# Mutating a nanobody against a DUF4258 domain-containing protein

Target, a DUF4258 domain-containing protein from an Actinomycetota bacterium: MPPRPLLFTNHALQRMNERGVTPEDVVSAMRRPAGDPRPGSAGNHVVVGYASGGRLLRVVFASDGESVVTVIWVSS

Starting nanobody binder (numbered sequentially, not by an antibody scheme): EVQLVESGGGLVQAGESLRLSCAASGSTSSIGIMGWYRQPPGKQREGVAAIYSNGGIIYAESVKGRFAISKANAKNTVYLQMNSLRPEDTAVYYCKVFSGDYFYWGQGTQVTVSS

Computed backbone of the complex, before any changes:
Amino acid sequence: MPPRPLLFTNHALQRMNERGVTPEDVVSAMRRPAGDPRPGSAGNHVVVGYASGGRLLRVVFASDGESVVTVIWVSS
Amino acid sequence: EVQLVESGGGLVQAGESLRLSCAASGSTSSIGIMGWYRQPPGKQREGVAAIYSNGGIIYAESVKGRFAISKANAKNTVYLQMNSLRPEDTAVYYCKVFSGDYFYWGQGTQVTVSS
């Protein structure tokens, strides 16, 4: 299968804009996971990782395994 | 580019085991996530197991305790040991790797579990 870029739903893009999250932050978090990942309902994945600036970012994937549904900065 | 080669699928009876392998080659220096997804007949693709670069592991609840994911880092290979197989585990199993800015998917390997 051809390579697939990371996809963002319209909801995810809206949340990223509101919260000051860039696509680079999401890619960084996926490459540098922190802690234990958790399964989501209906096959979603929740990944916490280090964004570009070193802050922890929570990334929620859709069940297709390719689409980001939302992002949340993790408060300590 | 990353190429993925999957193997280990087949037809087995309920209660038996299979081991899937997925070898990644090419530009593999930035692999952050390797994992397995499956697509049962007539259903959407769902996550099965993933192993992260920090060693963290996640399983779908339906396979917890029966399936084990592992990785041979020197070979960029991820394995899925599937024990106590059930008919509902029947699906095409796909290897998935996140490397660079892209997801790479294997072509899939069929696992069929007969009752």
């Amino acid at each position: 299968m051809p390579p697939r870029p990371l996809l963002f739903t319209n909801h995810a893009l809206q949340r990223m804009n509101e919260r000051g999250v860039t696509p680079e932050d999401v890619v960084s978090a996926m490459r540098r996971p922190a802690g234990d990942p958790r399964p989501g309902s209906a096959g979603n994945h929740v990944v916490v990782g280090y964004a570009s600036g070193g802050r922890l970012l929570r990334v929620v994937f859709a069940s297709d395994g390719e689409s980001v549904v939302t992002v949340i900065w993790v408060s300590s | 580019e990353v190429q993925l080669v999957e193997s280990g699928g087949g037809l087995v009876q309920a209660g038996e085991s299979l081991r899937l392998s997925c070898a990644a080659s090419g530009s593999t220096s930035s692999i952050g996530i390797m994992g397995w997804y499956r697509q049962p007949p007539g259903k959407q693709r769902e996550g099965v197991a993933a192993i992260y670069s920090n060693g963290g592991i996640i399983y779908a609840e339906s396979v917890k305790g029966r399936f084990a994911i592992s990785k041979a880092n020197a070979k960029n290979t991820v394995y899925l040991q599937m024990n106590s197989l059930r008919p509902e585990d029947t699906a095409v199993y796909y290897c998935k790797v996140f490397s660079g800015d892209y997801f790479y998917w294997g072509q899939g390997t069929q696992v069929t579990v007969s009752s």

All structures and effects are computed rather than measured, each effect coming from a comparison of modelled interfaces.

## Step 1: p.Ser53Asp/p.Tyr102Lys

In the starting binder, Ser53 (CDR2) grazes target Arg31 and Pro33, while Tyr102 (CDR3) lies against target Pro3, Arg4 and Pro5. The predicted effect is favorable for binding, and this variant becomes the current lead.

Asp53 only brushes target Pro33, and Lys102 retains Pro3. Binder Asn54 gains a hydrogen bond to the target Ala34 backbone, but binder Asp101 loses its salt bridge with target Arg31. These mixed changes do not explain the gain.

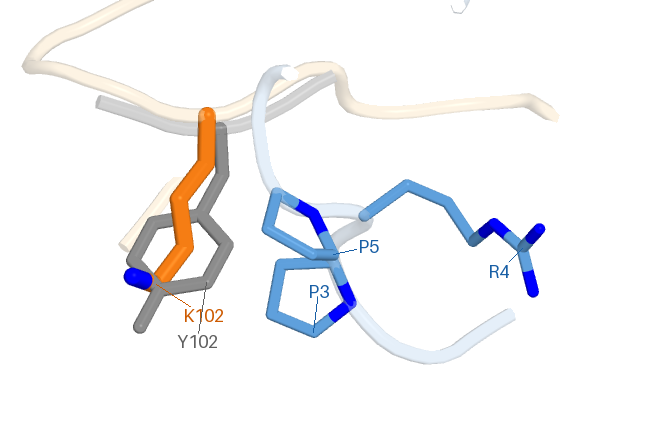
The p.Tyr102Lys mutation beside target Pro3, Arg4 and Pro5, with the old side chain gray, the new one orange and the target blue. Only one of the repeated predictions is pictured each time, with dashes for its possible hydrogen bonds; only those that persist from model to model count as bonds in the text.

## Step 2: p.Gly32Ser

Binder Gly32 (CDR1) makes only glancing contact with target Met30, Arg31 and Pro33. With serine here, binding is likely to be better, and the mutation joins the lead.

Ser32 hydrogen-bonds to the backbone of target Met30 and rests against Arg31, whose bond to the binder Gly100 backbone also returns. A small hydroxyl probably suits this spot because it reaches the target backbone while taking little room.

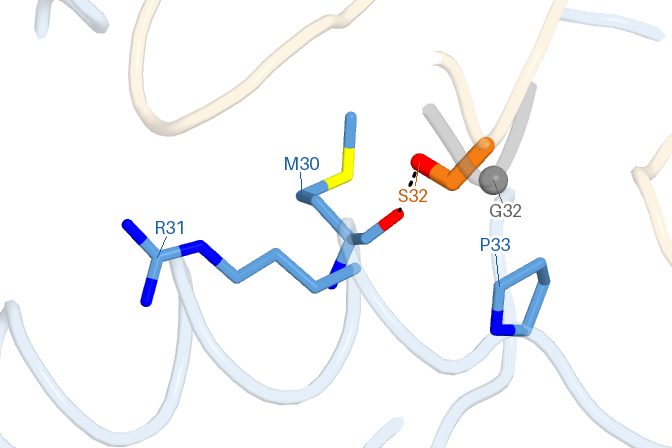
The p.Gly32Ser mutation beside target Met30, Arg31 and Pro33.

## Step 3: p.Ser32Gly/p.Asp53Ser/p.Asn54Gly/p.Ile58Glu

Binder Ser32 holds the target Met30 backbone. In CDR2, Asp53 and Asn54 skim the region around target Pro33, and Ile58 leans on target Pro37. The combination is likely a setback, so the lead stays.

Gly32 loses the hydrogen bond, and Glu58 finds only faint contacts. Undoing the serine plausibly contributes, although the four mutations cannot be separated.

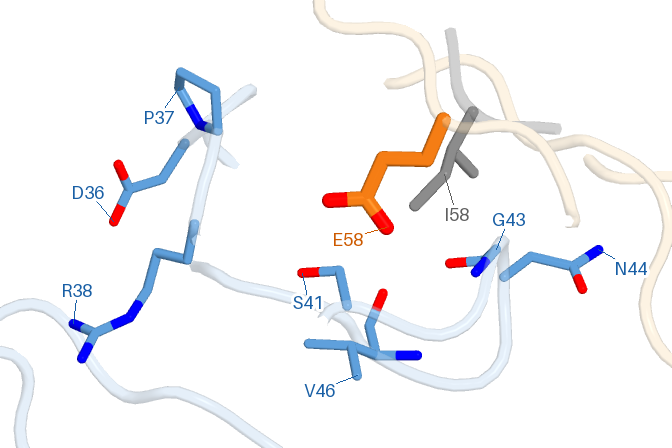
The p.Ile58Glu mutation among target residues including Asp36, Pro37, Ser41 and Val46.

## Step 4: p.Ser32Ile

Binder Ser32, bonded to target Met30 and touching Arg31, is now changed alone. This variant is predicted to bind far worse than the current lead and is discarded.

No reliable bound arrangement emerges. Isoleucine lacks the hydroxyl and branches close to the backbone, so it probably crowds a site where glycine and serine both fit.

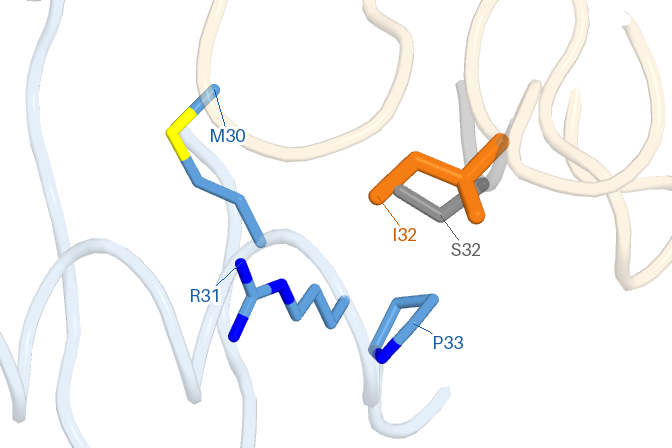
The p.Ser32Ile mutation beside target Met30, Arg31 and Pro33.

## Step 5: p.Tyr52Ile/p.Asp53Ser/p.Ile58Glu/p.Tyr59His

All four positions are in the binder's CDR2. Tyr52 touches target Pro33 and Pro37 and hydrogen-bonds to the Val46 backbone. Asp53 grazes target Arg31 and Pro33, Ile58 meets Pro37, and Tyr59 has no lasting contact. Predicted affinity increases, and this variant takes over as the lead.

Ile52 sits against target Pro33 and Ala42, while Glu58 touches Ala42 and hydrogen-bonds to the Gly40 backbone. Ser53 and His59 make little or no contact. Binder Tyr37 and Ala49 gain hydrogen bonds to target Asn44, and binder Ala50 meets target Gly43.

The smaller residue at 52 may let the target's Gly40–Asn44 loop settle against the binder, though no mutation is isolated. Ser53 and Glu58 also appeared in step 3, so their value may depend on their neighbors.

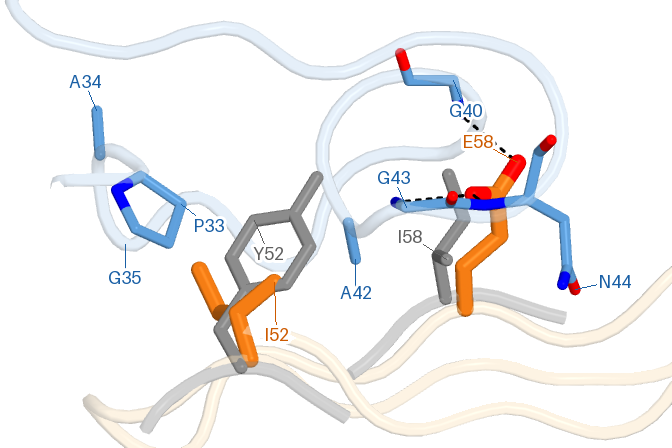
The p.Ile58Glu/p.Tyr52Ile mutations beside target Pro33, Gly40, Ala42, Gly43 and Asn44.

## Step 6: p.Phe98Trp

Binder Phe98 (CDR3) nestles against the hydrophobic target residues Leu6 and Met30. The computed effect is unfavorable for binding, and phenylalanine stays.

Trp98 keeps both partners, but binder Asp101 loses touch with target Val27. The larger ring may nudge CDR3 out of place.

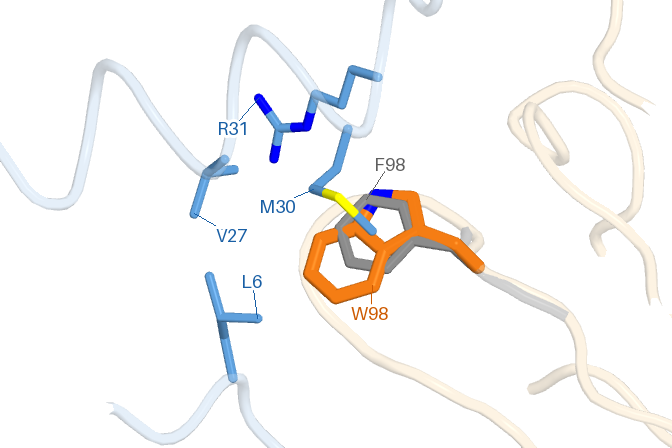
The p.Phe98Trp mutation beside target Leu6, Val27, Met30 and Arg31.

## Step 7: p.Gly35Arg/p.Ile57Leu

Binder Gly35 (CDR1) is at the edge of contact with target Asn44, as is Ile57 (CDR2) with target Ala42. If both are changed, binding is likely to be comparable, and neither mutation is kept.

Arg35 only skims target His45 and Val46, and Leu57 has no stable partner. Binder Tyr37 loses its bond to target Asn44, apparently at little net cost.

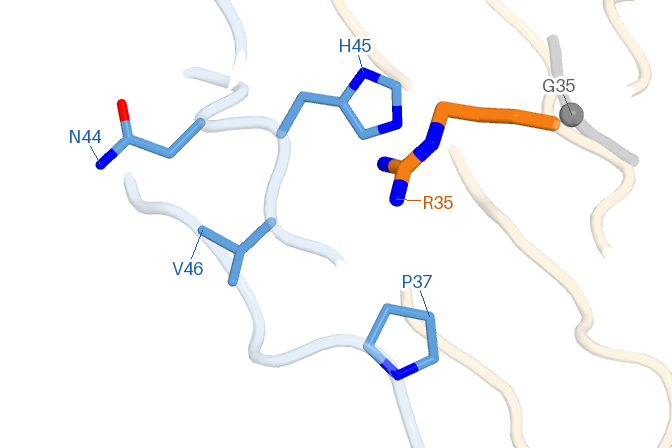
The p.Gly35Arg mutation beside target Pro37, Asn44, His45 and Val46.

## Step 8: p.Ser32Trp/p.Ile52His

Binder Ser32 bonds to target Met30, and Ile52 contacts target Pro33 and Ala42. The pair is likely a major setback and is dropped.

Trp32 touches target Arg31 without the Met30 bond. His52 trades target Ala42 for Val47, and the bonds from binder Tyr37 and Ala49 to target Asn44 disappear. Either ring could be too bulky for its site.

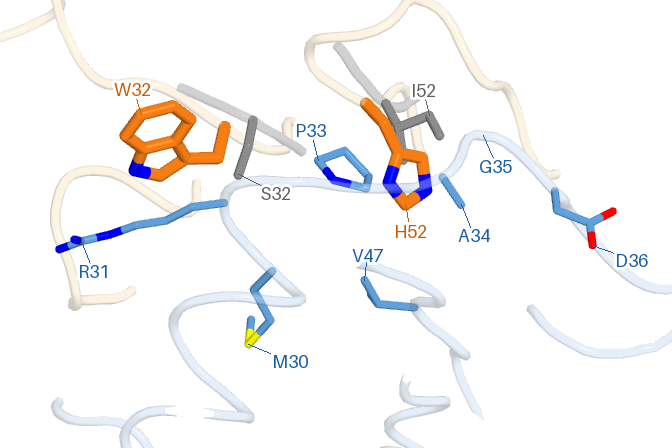
The p.Ile52His/p.Ser32Trp mutations beside target Met30, Arg31, Pro33 and Val47.

## Step 9: p.Lys96His

Binder Lys96 (CDR3) donates a hydrogen bond to the backbone of target Gly65. The histidine variant is modelled as binding far worse, so lysine remains.

His96 hardly reaches target Gly65, and framework contacts from binder Gln44 and Arg45 to target Asp64 and Glu66 are lost. Lysine's length and charged tip probably anchor this acidic loop in a way the shorter, mostly neutral histidine cannot.

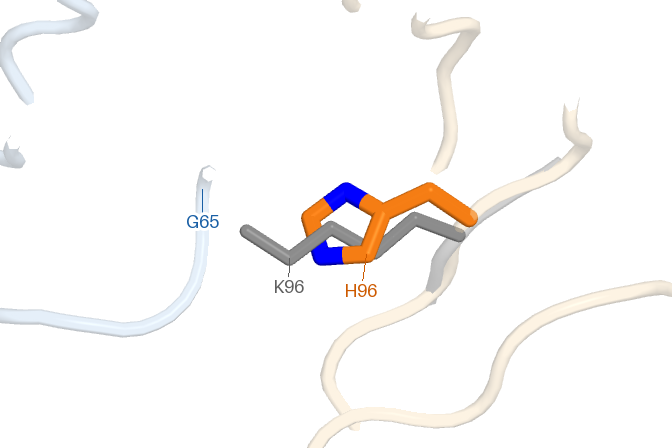
The p.Lys96His mutation beside target Gly65.

## Step 10: p.Ser32Gly/p.Ile33Glu/p.Ile52Tyr/p.Asn54Gly

Binder Ser32 bonds to target Met30, and Ile33 (CDR1) lies against target Met30 and Val47. Ile52 touches target Pro33 and Ala42, while Asn54 grazes Pro33, Ala34 and Gly35. Affinity will probably fall sharply, and the lead is unchanged.

The binder shifts on the target. Neither glycine holds a contact, and Glu33 makes only faint ones, although Tyr52 regains the target Val46 backbone. Placing a charge against hydrophobic residues is one plausible cost among several.

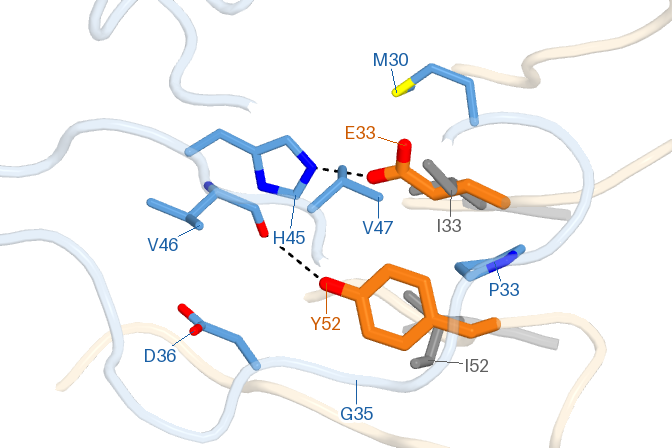
The p.Ile52Tyr/p.Ile33Glu mutations beside target Met30, Pro33, Val46 and Val47.

## Step 11: p.Gly56Ile

Binder Gly56 (CDR2) just brushes target Ala42. The predicted effect is neutral for binding, and the lead keeps glycine.

Ile56 lightly touches target Ala34, Gly35 and Ala42. This peripheral position seems to offer room but little to grip.

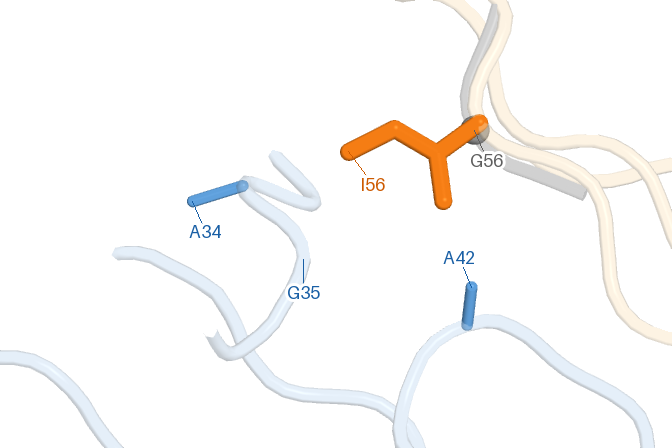
The p.Gly56Ile mutation beside target Ala34, Gly35 and Ala42.

## Step 12: p.Ser32Asp/p.Ile52Met/p.Glu58Val/p.Tyr104Phe

Binder Ser32 and Glu58 bond to the target backbone at Met30 and Gly40, respectively. Ile52 meets target Pro33 and Ala42, and Tyr104 (CDR3) meets target Pro3. With these mutations, binding is likely to be much poorer, and they are set aside.

The modelled complex is too uncertain to assign contacts. Valine cannot make glutamate's hydrogen bond, and aspartate may fit poorly at 32, but the blame cannot be apportioned.

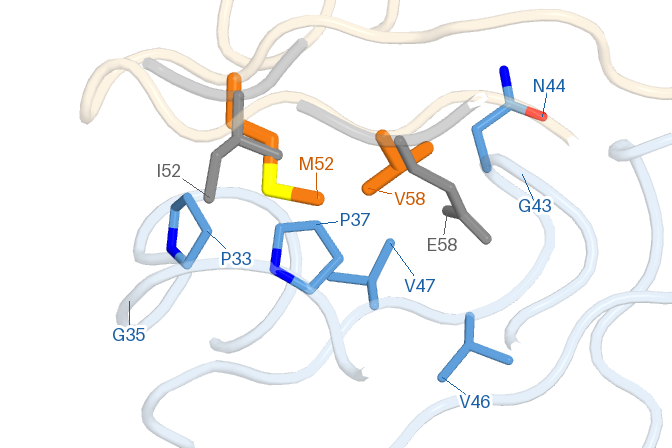
The p.Glu58Val/p.Ile52Met mutations among target residues including Pro33, Pro37, Gly43 and Val46.

## Step 13: p.Ser32Ile/p.Asp101Pro

Binder Ser32 engages target Met30, Arg31 and Pro33, while Asp101 (CDR3) rests on target Val27. This pair is likely a large step backward and is not adopted.

No dependable binding mode appears. Ile32 alone had the same result in step 4, so little can be learned about proline at 101.

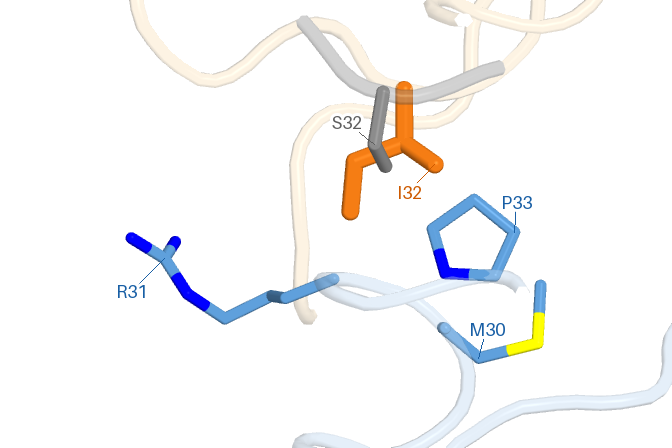
The p.Ser32Ile mutation beside target Met30, Arg31 and Pro33.

## Step 14: p.Ala50Phe/p.Phe98Arg

Binder Ala50 (CDR2) sits against target Gly43, and Phe98 covers target Leu6 and Met30. This variant is expected to bind far worse, leaving the lead in place.

Its position on the target is unresolved. Phe50 may crowd the Gly43 loop, while Arg98 would bring charge to a hydrophobic patch; either could suffice.

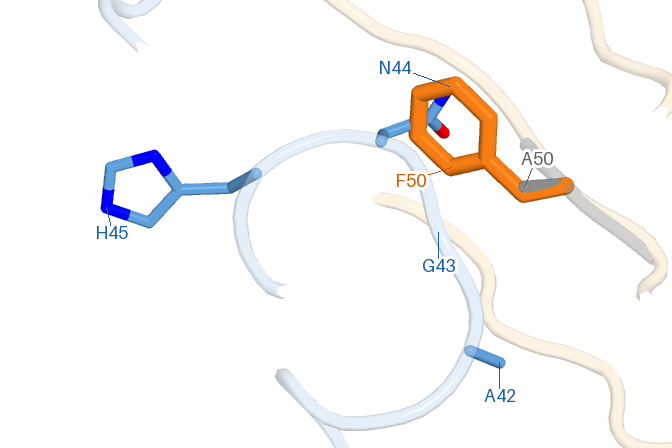
The p.Ala50Phe mutation, laid onto the lead's pose, beside target Ala42, Gly43, Asn44 and His45.

## Step 15: p.Gly100Arg

Binder Gly100 (CDR3) hydrogen-bonds through its backbone to target Arg31. With arginine here, affinity will probably stay put, and the mutation is not carried forward.

Arg100 preserves the bond while bringing a like charge near target Arg31. The tolerance probably arises because a backbone bond needs no particular side chain.

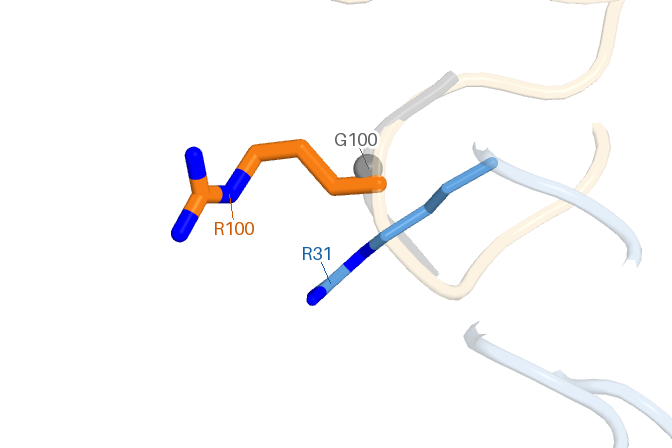
The p.Gly100Arg mutation beside target Arg31.

## Step 16: p.Gly56Met/p.Phe103Asp

Binder Gly56 grazes target Ala42. Phe103 (CDR3) forms a backbone-to-backbone hydrogen bond with target Arg4 and sets its ring against target Leu6, Met30 and Phe61. The predicted effect is strongly unfavorable, and the lead stands.

No credible complex is obtained. Since position 56 tolerated isoleucine, the likelier cause is Asp103, which swaps a ring for a charge in a hydrophobic cluster.

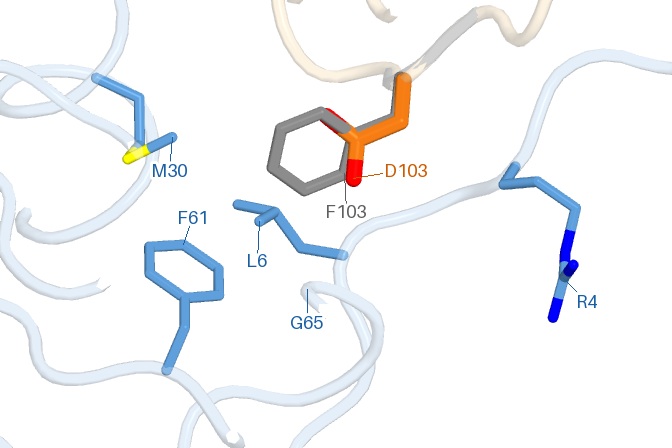
The p.Phe103Asp mutation, laid onto the lead's pose, beside target Arg4, Leu6, Met30 and Phe61.

## Step 17: p.Ala50Leu/p.Asp101Leu/p.Phe103Asp/p.Tyr104Leu

Binder Ala50, Asp101 and Tyr104 touch target Gly43, Val27 and Pro3, respectively, while Phe103 occupies the hydrophobic cluster. If all four are changed, binding is likely to be far poorer, so none is retained.

Again the binder cannot be placed with confidence. Asp103, shared with step 16, is a suspect, but the leucines may contribute.

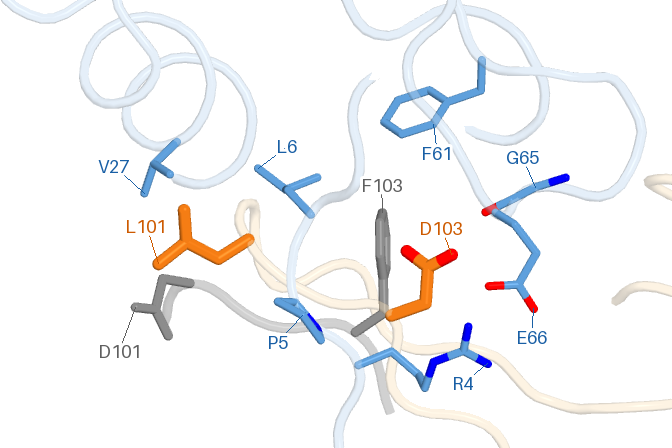
The p.Phe103Asp/p.Asp101Leu mutations, laid onto the lead's pose, beside target Arg4, Leu6, Val27 and Phe61.

## Step 18: p.Gly56His/p.Glu58Asp/p.Phe98Glu/p.Phe103Gly

Binder Gly56 skims target Ala42, Glu58 bonds to target Gly40, and Phe98 and Phe103 share target Leu6 and Met30. The set is likely a severe setback and is left behind.

No trustworthy arrangement results. Removing both rings probably strips away the interface's hydrophobic center, and the shorter Asp58 may not reach its partner.

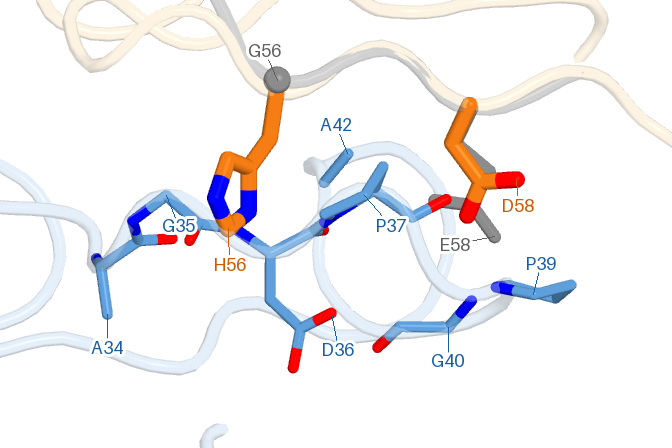
The p.Glu58Asp/p.Gly56His mutations, laid onto the lead's pose, beside target Gly35, Pro37, Gly40 and Ala42.

## The final design

The best design overall comes from step 5: EVQLVESGGGLVQAGESLRLSCAASGSTSSISIMGWYRQPPGKQREGVAAIISNGGIEHAESVKGRFAISKANAKNTVYLQMNSLRPEDTAVYYCKVFSGDKFYWGQGTQVTVSS

It carries p.Gly32Ser/p.Tyr52Ile/p.Ile58Glu/p.Tyr59His/p.Tyr102Lys, with position 53 back at serine. It is predicted to bind far better than the starting nanobody, although confidence in its interface is only moderate.

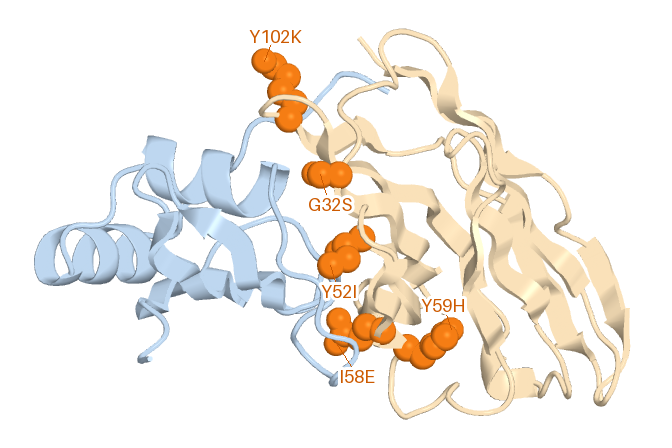
The final complex, with the target pale blue, the binder pale orange and side chains that differ from the start as orange spheres.

## What the target wants from a binder

The predictions favor hydrophobic cover for target Leu6, Met30, Val47 and Phe61, supplied by binder Ile33, Phe98 and Phe103. Around this center they favor hydrogen bonds to the target backbone: a small serine at binder position 32 for Met30, and a long lysine at 96 for Gly65. Single mutations support these last two choices most directly.

At the target's Gly40–Asn44 loop, the favored binder combination is a small Ala50, an aliphatic Ile52 and a hydrogen-bonding Glu58, though these were never tested singly. Binder positions 56 and 100 appear tolerant, with no gain seen.

The predictions argue against bulk at binder position 32, histidine at 96 and a larger ring at 98. From combined mutations alone, they also discourage large side chains at 50 and charge at 33, 98 or 103.